Mutational analysis of a nanobody designed against a Nonomuraea DUF4142 domain-containing protein

Target sequence: MRRSHLSLLLAAVAAAATAGCGGGVTDSSASSEASSSASAPAGHASGQDRAWMRQLHLGGLAELHAAKLAQDKGSQDVKALGDTLVKDHGTLDEQLVRTAERHGVRLPTGLSTAQQKEAVALEKAGHARFDRRFVKEMAQSHKRAISSTKREIKKGSAPEIVSLAKSTLPSLEHHLAMLREADGS

Starting nanobody (VHH) sequence: QVQLVESGGGSVQAGGSLRLSCVASGDTFSIRTMGWFRQAPGKEREGVAALITLIGIAYYADSVKGRFTVSLDNAKNTVYLQMNSLKPEDTALYYCAADLSLSADILSPENYDYWGQGTQVTVSA

Folding the sequences together gives this model.
């Protein structure tokens, strides 16, 4: 009730109307909306756009679940990683869900069988093994998310979804850098 | 073993609101998913709203999205369903369910081992 009504109205008005600061010069309204590599806005997400959003959500759920475990079971440094990941992936997922709703994209409603097994193994790990397993699994998942997000930036069609991918990539790269530093420790 | 007890059902006119509660007891620490399901007369049980307990992320059936909110109070081992803008087609027996495993589809009743007795919600035109 709240987010979908408000997001739809505000996003449509803000993107189109306020960008039109141009007095008709050189399609001035386009400058605030440009930046998209895709030339045609779509009413619906492309197959590539849909696959990326589903993959990002599914990966984000598993990462959020693991980060919550790290807040509880991790060493001091791993707890701090958990805090960062919970905050950042929570924010990302809220934006992803709103974007998926605007484009009629159905997202997964749970973890895959492989993710469920990883989550159980991580939950059962003793403290010494928890940190190493957490950092390794999170680094691997972020590498996959970065690759998938770069593909969406290059091959995606819907301008709003490609823009989300562009804004998401720096956070994923920052997280991977943090995870690699923790692994090197 | 997990035990689930629903409450808060009743009769309301269309447009009204109800809040359902479900108190979990027993092995509540092991619960990984919780949700609300409903069964109207002559229909199969269907998912309404559910969440992954550790992360608090909730999912909703399309028919209730924007009107219903599921939430969890860990301190009370209680899951709630706030139902706003109720319609006659929301009339059903509402069940709380829980599972000790994670699932690929937490809105599917087939993925839940533990069930409450149900609480009736009746919405008149």
């Amino acid at each position: 009730m709240r987010r979908s009504h408000l997001s739809l109205l505000l996003a449509a008005v803000a993107a189109a109307a306020t960008a039109g600061c141009g007095g008709g010069v050189t399609d001035s309204s386009a400058s605030s909306e440009a930046s998209s590599s895709a030339s045609a806005p779509a009413g619906h997400a492309s197959g590539q756009d849909r696959a990326w959003m589903r993959q990002l959500h599914l990966g984000g759920l598993a990462e959020l679940h693991a980060a919550k475990l790290a807040q509880d079971k991790g060493s001091q440094d791993v707890k701090a990683l958990g805090d960062t990941l919970v905050k950042d992936h929570g924010t990302l997922d809220e934006q992803l869900v709103r974007t998926a709703e605007r484009h009629g994209v159905r997202l997964p409603t749970g973890l895959s069988t492989a993710q469920q097994k990883e989550a159980v193994a991580l939950e059962k790990a003793g403290h010494a093994r928890f940190d190493r397993r957490f950092v390794k699994e999170m680094a691997q998942s972020h590498k996959r998310a970065i690759s998938s997000t770069k593909r969406e930036i290059k091959k995606g069609s819907a301008p709003e979804i490609v823009s989300l991918a562009k804004s998401t990539l720096p956070s994923l790269e920052h997280h991977l850098a943090m995870l690699r530093e923790a692994d090197g420790s | 073993q997990v035990q689930l007890v629903e409450s808060g059902g009743g009769s309301v006119q269309a447009g009204g609101s109800l809040r359902l509660s479900c108190v979990a007891s027993g092995d509540t620490f092991s619960i990984r998913t919780m949700g609300w399901f409903r069964q109207a007369p002559g229909k199969e049980r269907e998912g309404v709203a559910a969440l992954i307990t550790l992360i608090g992320i909730a999912y909703y059936a399309d028919s209730v999205k924007g009107r219903f909110t599921v939430s969890l109070d860990n301190a009370k081992n209680t899951v709630y369903l706030q139902m706003n803008s109720l319609k006659p087609e929301d009339t059903a027996l509402y069940y709380c369910a829980a599972d000790l495993s994670l699932s690929a589809d937490i809105l599917s009743p087939e993925n839940y081992d533990y069930w409450g007795q149900g609480t009736q919600v009746t919405v008149s035109a």

Residues are numbered sequentially along each chain, without an antibody numbering scheme. The site on the Nonomuraea DUF4142 protein combines a helical surface with a loop running through target R106 to S112. Binder CDR2 residues L54, I55 and I57 cover target L61, L64, H65, K68 and L69, while CDR3 lies along the loop, pairing backbone to backbone with target T109 and L111. Binder Y59 hydrogen-bonds to target H57, and binder R32 and D62 form salt bridges with target E123 and R106, respectively.

All structures and outcomes are computed, and none has been confirmed by experiment. Each variant is made from and compared with the parent, meaning the best design up to that point. Mutated residues always belong to the binder.

(1) The mutations are R32->K/L54->I/I55->R. R32 pairs with target E123, L54 rests on target H65, K68 and L69, and I55 on target L64, H65 and K68. In this variant, predicted recognition of the target is far poorer than in the parent. No reliable complex emerges. An arginine at 55 would bring positive charge to a largely nonpolar contact beside target K68, which may be unfavorable, although the mutations cannot be judged separately. The starting design remains the parent.

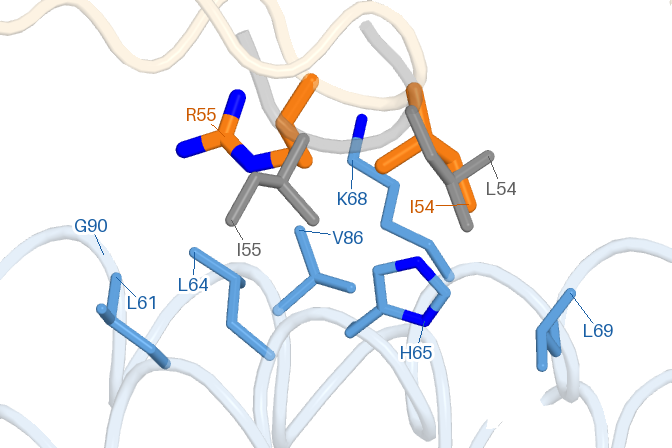
I55->R and L54->I near target L64, H65, K68 and L69 in the superposed designs, with old side chains gray, new ones orange and target residues blue. Each close-up shows one of several predicted models, with close polar atoms joined by dashes; a bond that most other predictions lack is treated as absent in the text.

(2) A104->I alters a CDR3 alanine that only grazes target T109, G110, L111 and Q116. When it is introduced into the parent, predicted binding declines sharply, and the binder has no dependable placement. Isoleucine branches at its first side-chain carbon, and bulk so near the main chain may disturb the close approach of CDR3 to the target loop. A104 is retained.

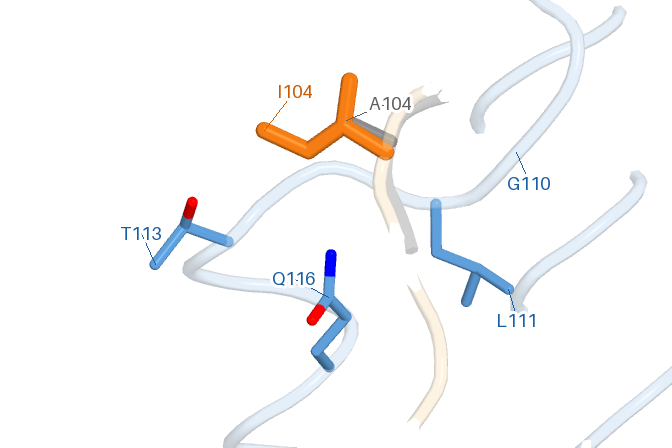
A104->I beside target G110, L111, T113 and Q116, with the designs superposed.

(3) L102->S/S103->Y/I106->T changes CDR3. L102 lies against target H65, L111 and Q116, while S103 and I106 form main-chain hydrogen bonds with target L111 and T109, respectively. With these mutations, the predicted affinity of the binder for the target rises.

The pose shifts, and S102 makes only a glancing contact with target Q116. Y103 now lies against target H65, L111 and E123 and hydrogen-bonds to H65 and E123. Its backbone keeps the bond to L111 and adds one to Q116. T106 preserves the main-chain pairing with target T109 and also bonds to that backbone through its hydroxyl. Elsewhere, the backbone of binder S101 gains a bond to target Q116, and binder D105 loses its bond to T109. The tyrosine appears to take over the packing role of L102 while adding polar contacts, but the gain belongs to the set as a whole. This variant becomes the parent.

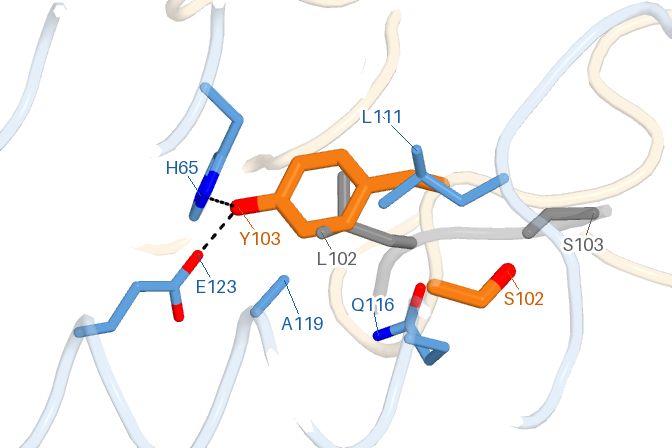
S103->Y and L102->S among target H65, L111, Q116, A119 and E123, with the designs superposed.

(4) Y103->T replaces the tyrosine whose side chain contacts target H65, L111 and E123. Were the binder to take on this mutation, the predicted result would be a loss of binding. T103 keeps the backbone bonds to target L111 and Q116 and adds a side-chain bond to Q116, but the ring packing and the bonds to H65 and E123 disappear. The pose shifts, and binder S101 loses its bond to Q116. Threonine offers a hydroxyl but probably lacks the reach to use it as tyrosine does. Y103 stays.

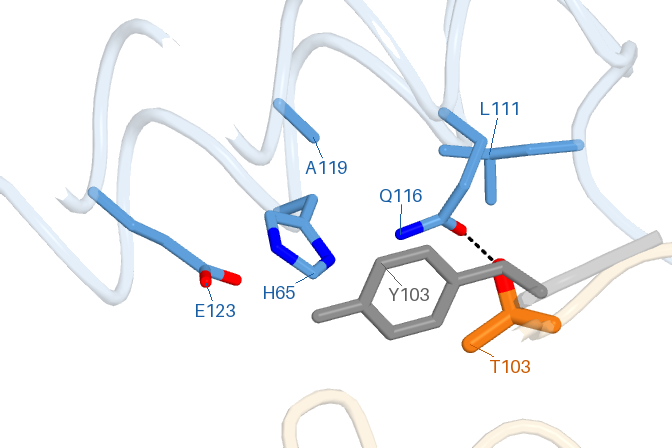
Y103->T with target H65, L111, Q116, A119 and E123.

(5) The next variant carries G56->K/Y103->K/A104->G. G56 in CDR2 has no persistent target contact, Y103 bridges target H65 and E123, and A104 lightly brushes target G110, L111 and Q116. In this variant, modelled recognition is much poorer than in the parent, with no trustworthy bound structure. Lysine could in principle pair with E123, but it lacks the flat ring of tyrosine, and glycine at 104 may loosen CDR3. Any of the mutations could be responsible, and none is kept.

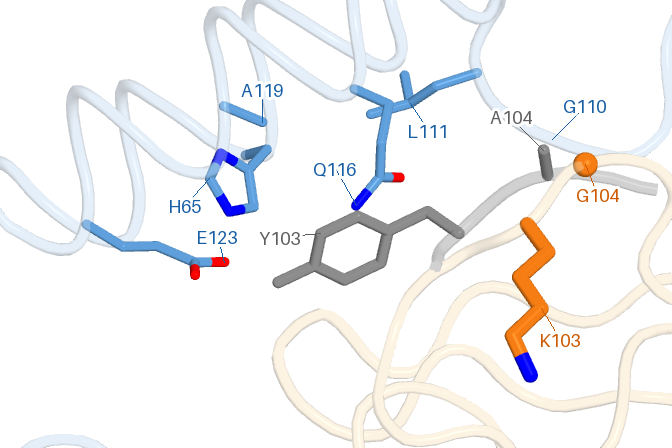
Y103->K and A104->G near target H65, G110, L111, Q116 and E123, with the designs superposed.

(6) G56->P/T106->I/L107->P affects CDR2 and CDR3. G56 makes no steady contact, T106 bonds to the backbone of target T109, and binder L107 just reaches the same residue. When these mutations enter the parent, computed binding drops steeply, and the complex cannot be modelled with confidence. Isoleucine removes the hydroxyl at 106, but it was compatible with the starting interface. Suspicion therefore falls more on the prolines, which restrict the backbone and remove its amide hydrogen. The parent is unchanged.

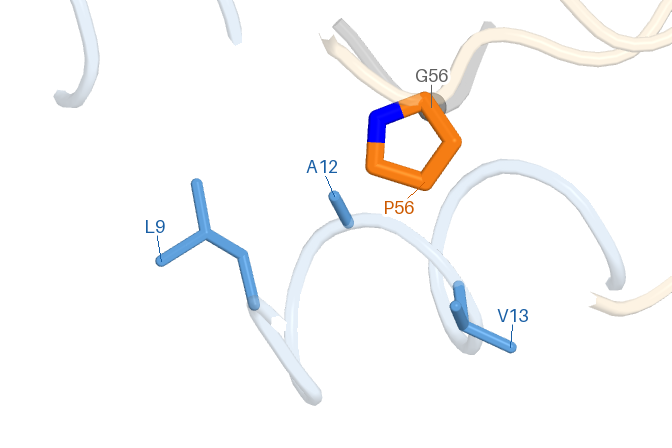
G56->P with target L9, A12 and V13, with the designs superposed.

(7) F29->Y adds a hydroxyl to a CDR1 residue that has no lasting contact with the target. With this mutation, the expected affinity falls. Y29 likewise stays clear of the target, yet the pose shifts and the bond from binder S101 to target Q116 is lost. The effect is presumably indirect, since contacts at position 29 do not explain it. F29 is retained.

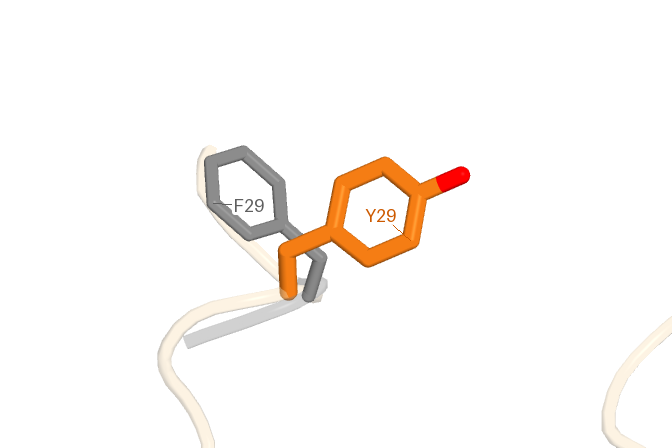
F29->Y in the superposed designs, with no target residue near enough to be drawn.

(8) The mutations are L54->S/Y103->S/T106->L. L54 covers target H65, K68 and L69, Y103 contacts target H65, L111 and E123, and T106 bonds to target T109. Were the binder to adopt them, a large loss of binding would be predicted. No credible pose is found. The serines remove large side chains around target H65, and leucine cannot supply the hydroxyl bond of T106, so several losses probably combine. The variant is set aside.

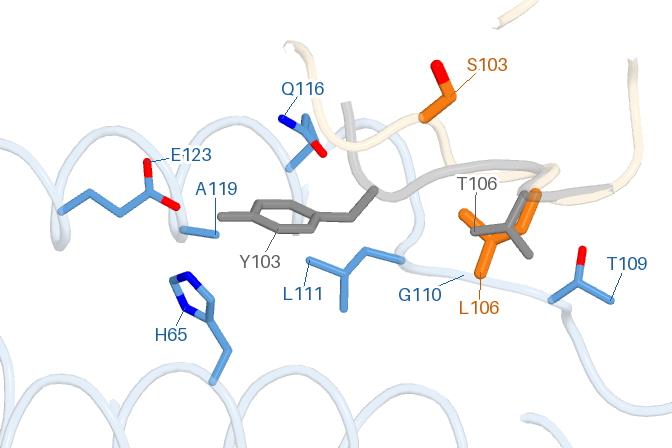
Y103->S and T106->L near target H65, T109, L111, Q116 and E123, with the designs superposed.

(9) R32->Y/L54->S/G56->I changes the salt-bridge partner of target E123, the leucine over target H65, K68 and L69, and a glycine without regular contacts. In this variant, predicted recognition is far below that of the parent, and the placement of the binder is uncertain. Tyrosine cannot replace the charge of arginine, and serine offers little nonpolar surface. L54->S is shared with variant 8, which suggests a role for it without isolating one. The parent stands.

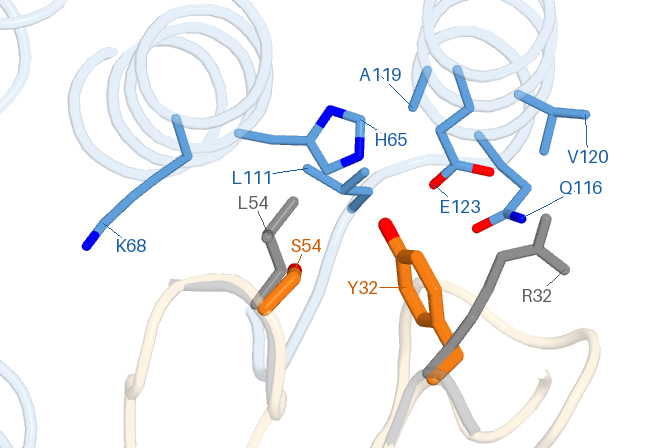
L54->S and R32->Y near target H65, K68, V120 and E123, with the designs superposed.

(10) F29->Y/S102->L/Y103->S combines the CDR1 mutation with a return to the starting residues at 102 and 103. F29 has no steady contact, S102 skims target Q116, and Y103 engages target H65, L111 and E123. When the set is introduced, modelled binding declines greatly, and no reliable complex forms. Restoring L102 apparently cannot make up for the missing tyrosine in this background, although F29->Y was unfavorable alone and may contribute. These mutations are not carried forward.

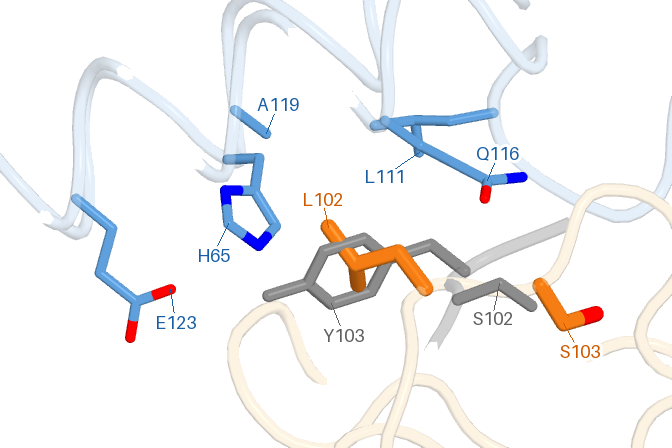
Y103->S and S102->L among target H65, L111, Q116, A119 and E123.

(11) L54->G removes the CDR2 side chain that rests on target H65, K68 and L69. With this mutation, predicted affinity falls sharply, and the binder has no well-defined position. This single change shows that the modelled interface depends on L54. The leucine probably shields nonpolar surface, including the hydrocarbon part of K68, although the added flexibility of glycine may also matter. L54 stays.

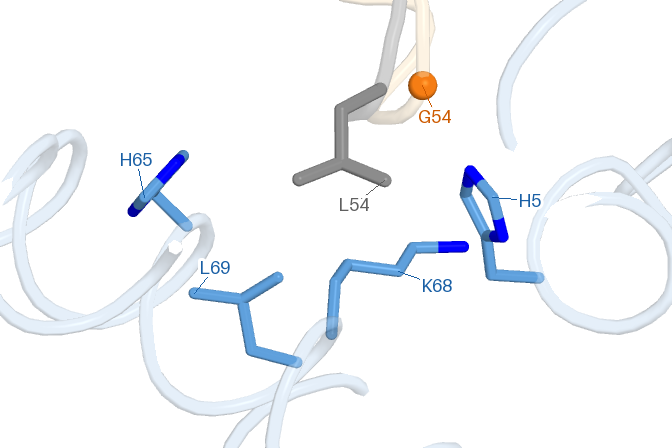
L54->G beside target H65, K68 and L69, with the designs superposed.

(12) D105->G replaces a CDR3 aspartate in only marginal contact with target T109 and G110. Were the binder to take on this mutation, the computed result would be a severe loss of binding. No dependable pose is obtained. Such light contacts do not account for the effect; the aspartate may help hold CDR3 in shape, or glycine may leave it too mobile. D105 is retained.

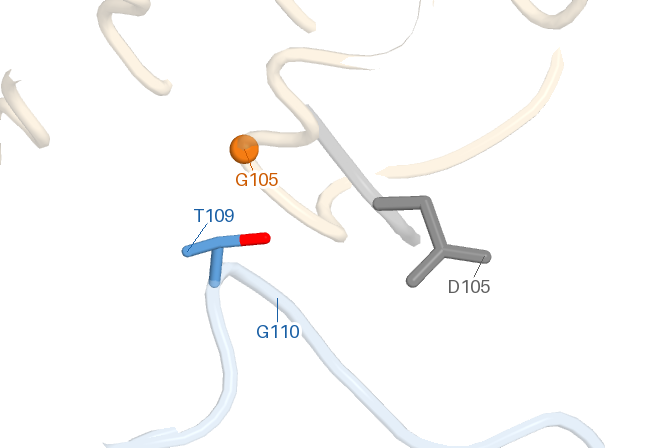
D105->G beside target T109 and G110, with the designs superposed.

(13) G56->S adds a small polar side chain at a CDR2 position with no consistent target contact. In the G56->S variant, predicted recognition is about equal to that of the parent. The pose shifts, but S56 makes no steady contact either. Glycine thus seems not to be strictly required, although this says little about the lysine, proline and isoleucine tried in combinations. The parent keeps G56.

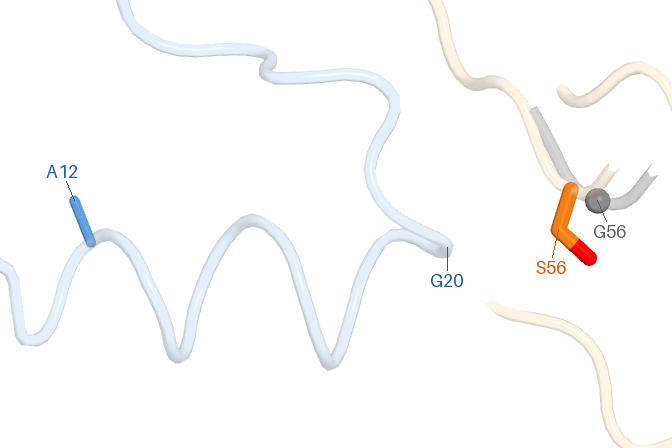
G56->S with target A12 and G20.

(14) S101->H/S102->N/T106->Y alters CDR3, where S101 bonds through its backbone to target Q116, S102 lightly meets the same residue, and T106 pairs with target T109. When these mutations are introduced, predicted binding declines markedly. The binder adopts a different pose, in which H101 and N102 both make backbone bonds to target T109. Y106 lies against target H57, V97 and T109 and hydrogen-bonds to H57 and the backbone of P108. CDR3 appears to have slipped out of register with the target loop, and the new contacts seemingly do not compensate. The parent is unchanged.

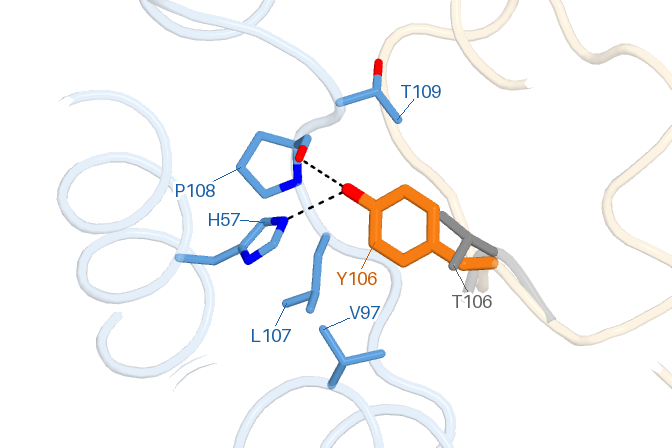
T106->Y near target H57, V97, P108 and T109, with the designs superposed.

(15) A104->L enlarges the alanine that sits at the edge of contact with target G110, L111 and Q116. With this mutation, the predicted affinity rises substantially. L104 settles against target Q116, the pose shifts, and binder T106 gains packing against target T109. Leucine branches one carbon farther out than isoleucine, which may let it cover Q116 without crowding the paired backbones. Variant 2 had a different CDR3 background, however, so shape need not be the whole explanation. This variant becomes the parent.

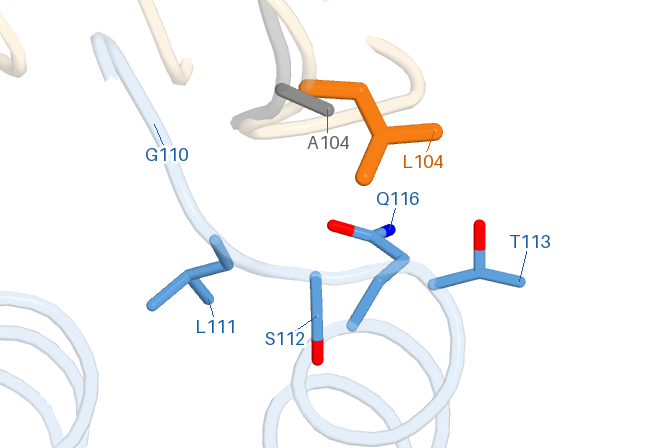
A104->L beside target G110, L111, S112, T113 and Q116.

(16) Y103->F removes only the hydroxyl of the tyrosine, which in this parent hydrogen-bonds to target H65 and E123 while the ring rests on H65 and L111. Were the binder to take on this mutation, a large loss of binding would be expected. F103 keeps the ring packing and backbone bonds and also lies against target Q116, but the bonds to H65 and E123 are gone. The pose shifts, and binder I57 loses its packing against target L64. Together with variant 4, this suggests that the position needs a hydroxyl held at the far end of a ring. Y103 is retained.

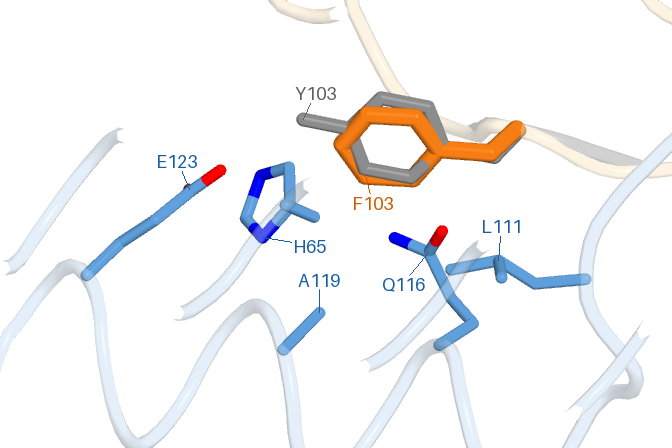
Y103->F among target H65, L111, Q116, A119 and E123, with the designs superposed.

The best design overall is variant 15, which carries L102->S/S103->Y/A104->L/I106->T. Its interface is modelled with confidence, and it is predicted to bind far better than the starting nanobody.

Final sequence: QVQLVESGGGSVQAGGSLRLSCVASGDTFSIRTMGWFRQAPGKEREGVAALITLIGIAYYADSVKGRFTVSLDNAKNTVYLQMNSLKPEDTALYYCAADLSSYLDTLSPENYDYWGQGTQVTVSA

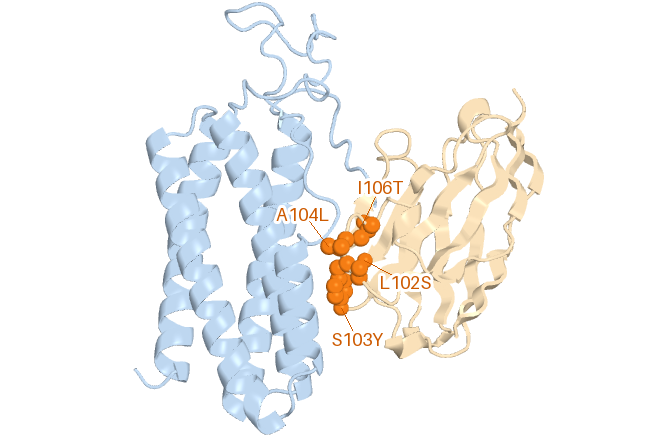
The whole final complex, with the target pale blue, the binder pale orange and side chains that differ from the start shown as orange spheres.

Against this target, the predictions favor a nonpolar CDR2 patch over the helical surface and a CDR3 that pairs with the backbone of target T109 and L111. Binder position 103 calls for tyrosine, with its ring on target H65 and L111 and its hydroxyl reaching H65 and E123. Leucine is favored at 104, against target Q116, and at 54, over target H65, K68 and L69, with I55 and I57 extending the patch to target L61 and L64. Serine at 102 and threonine at 106 suit this arrangement, though neither is tested alone. Also untested in isolation are the contacts of binder R32, Y59 and D62 with target E123, H57 and R106, which persist in the final design.

The predictions disfavor shortening Y103 or removing its hydroxyl, glycine at 54 or 105, and, at least in the starting background, isoleucine at 104. Combinations that introduce prolines, place positive charge in CDR2 or move CDR3 out of register also fare poorly. Little direct contact does not make a position free to change: serine is tolerated at 56, but F29 and D105 are best left in place.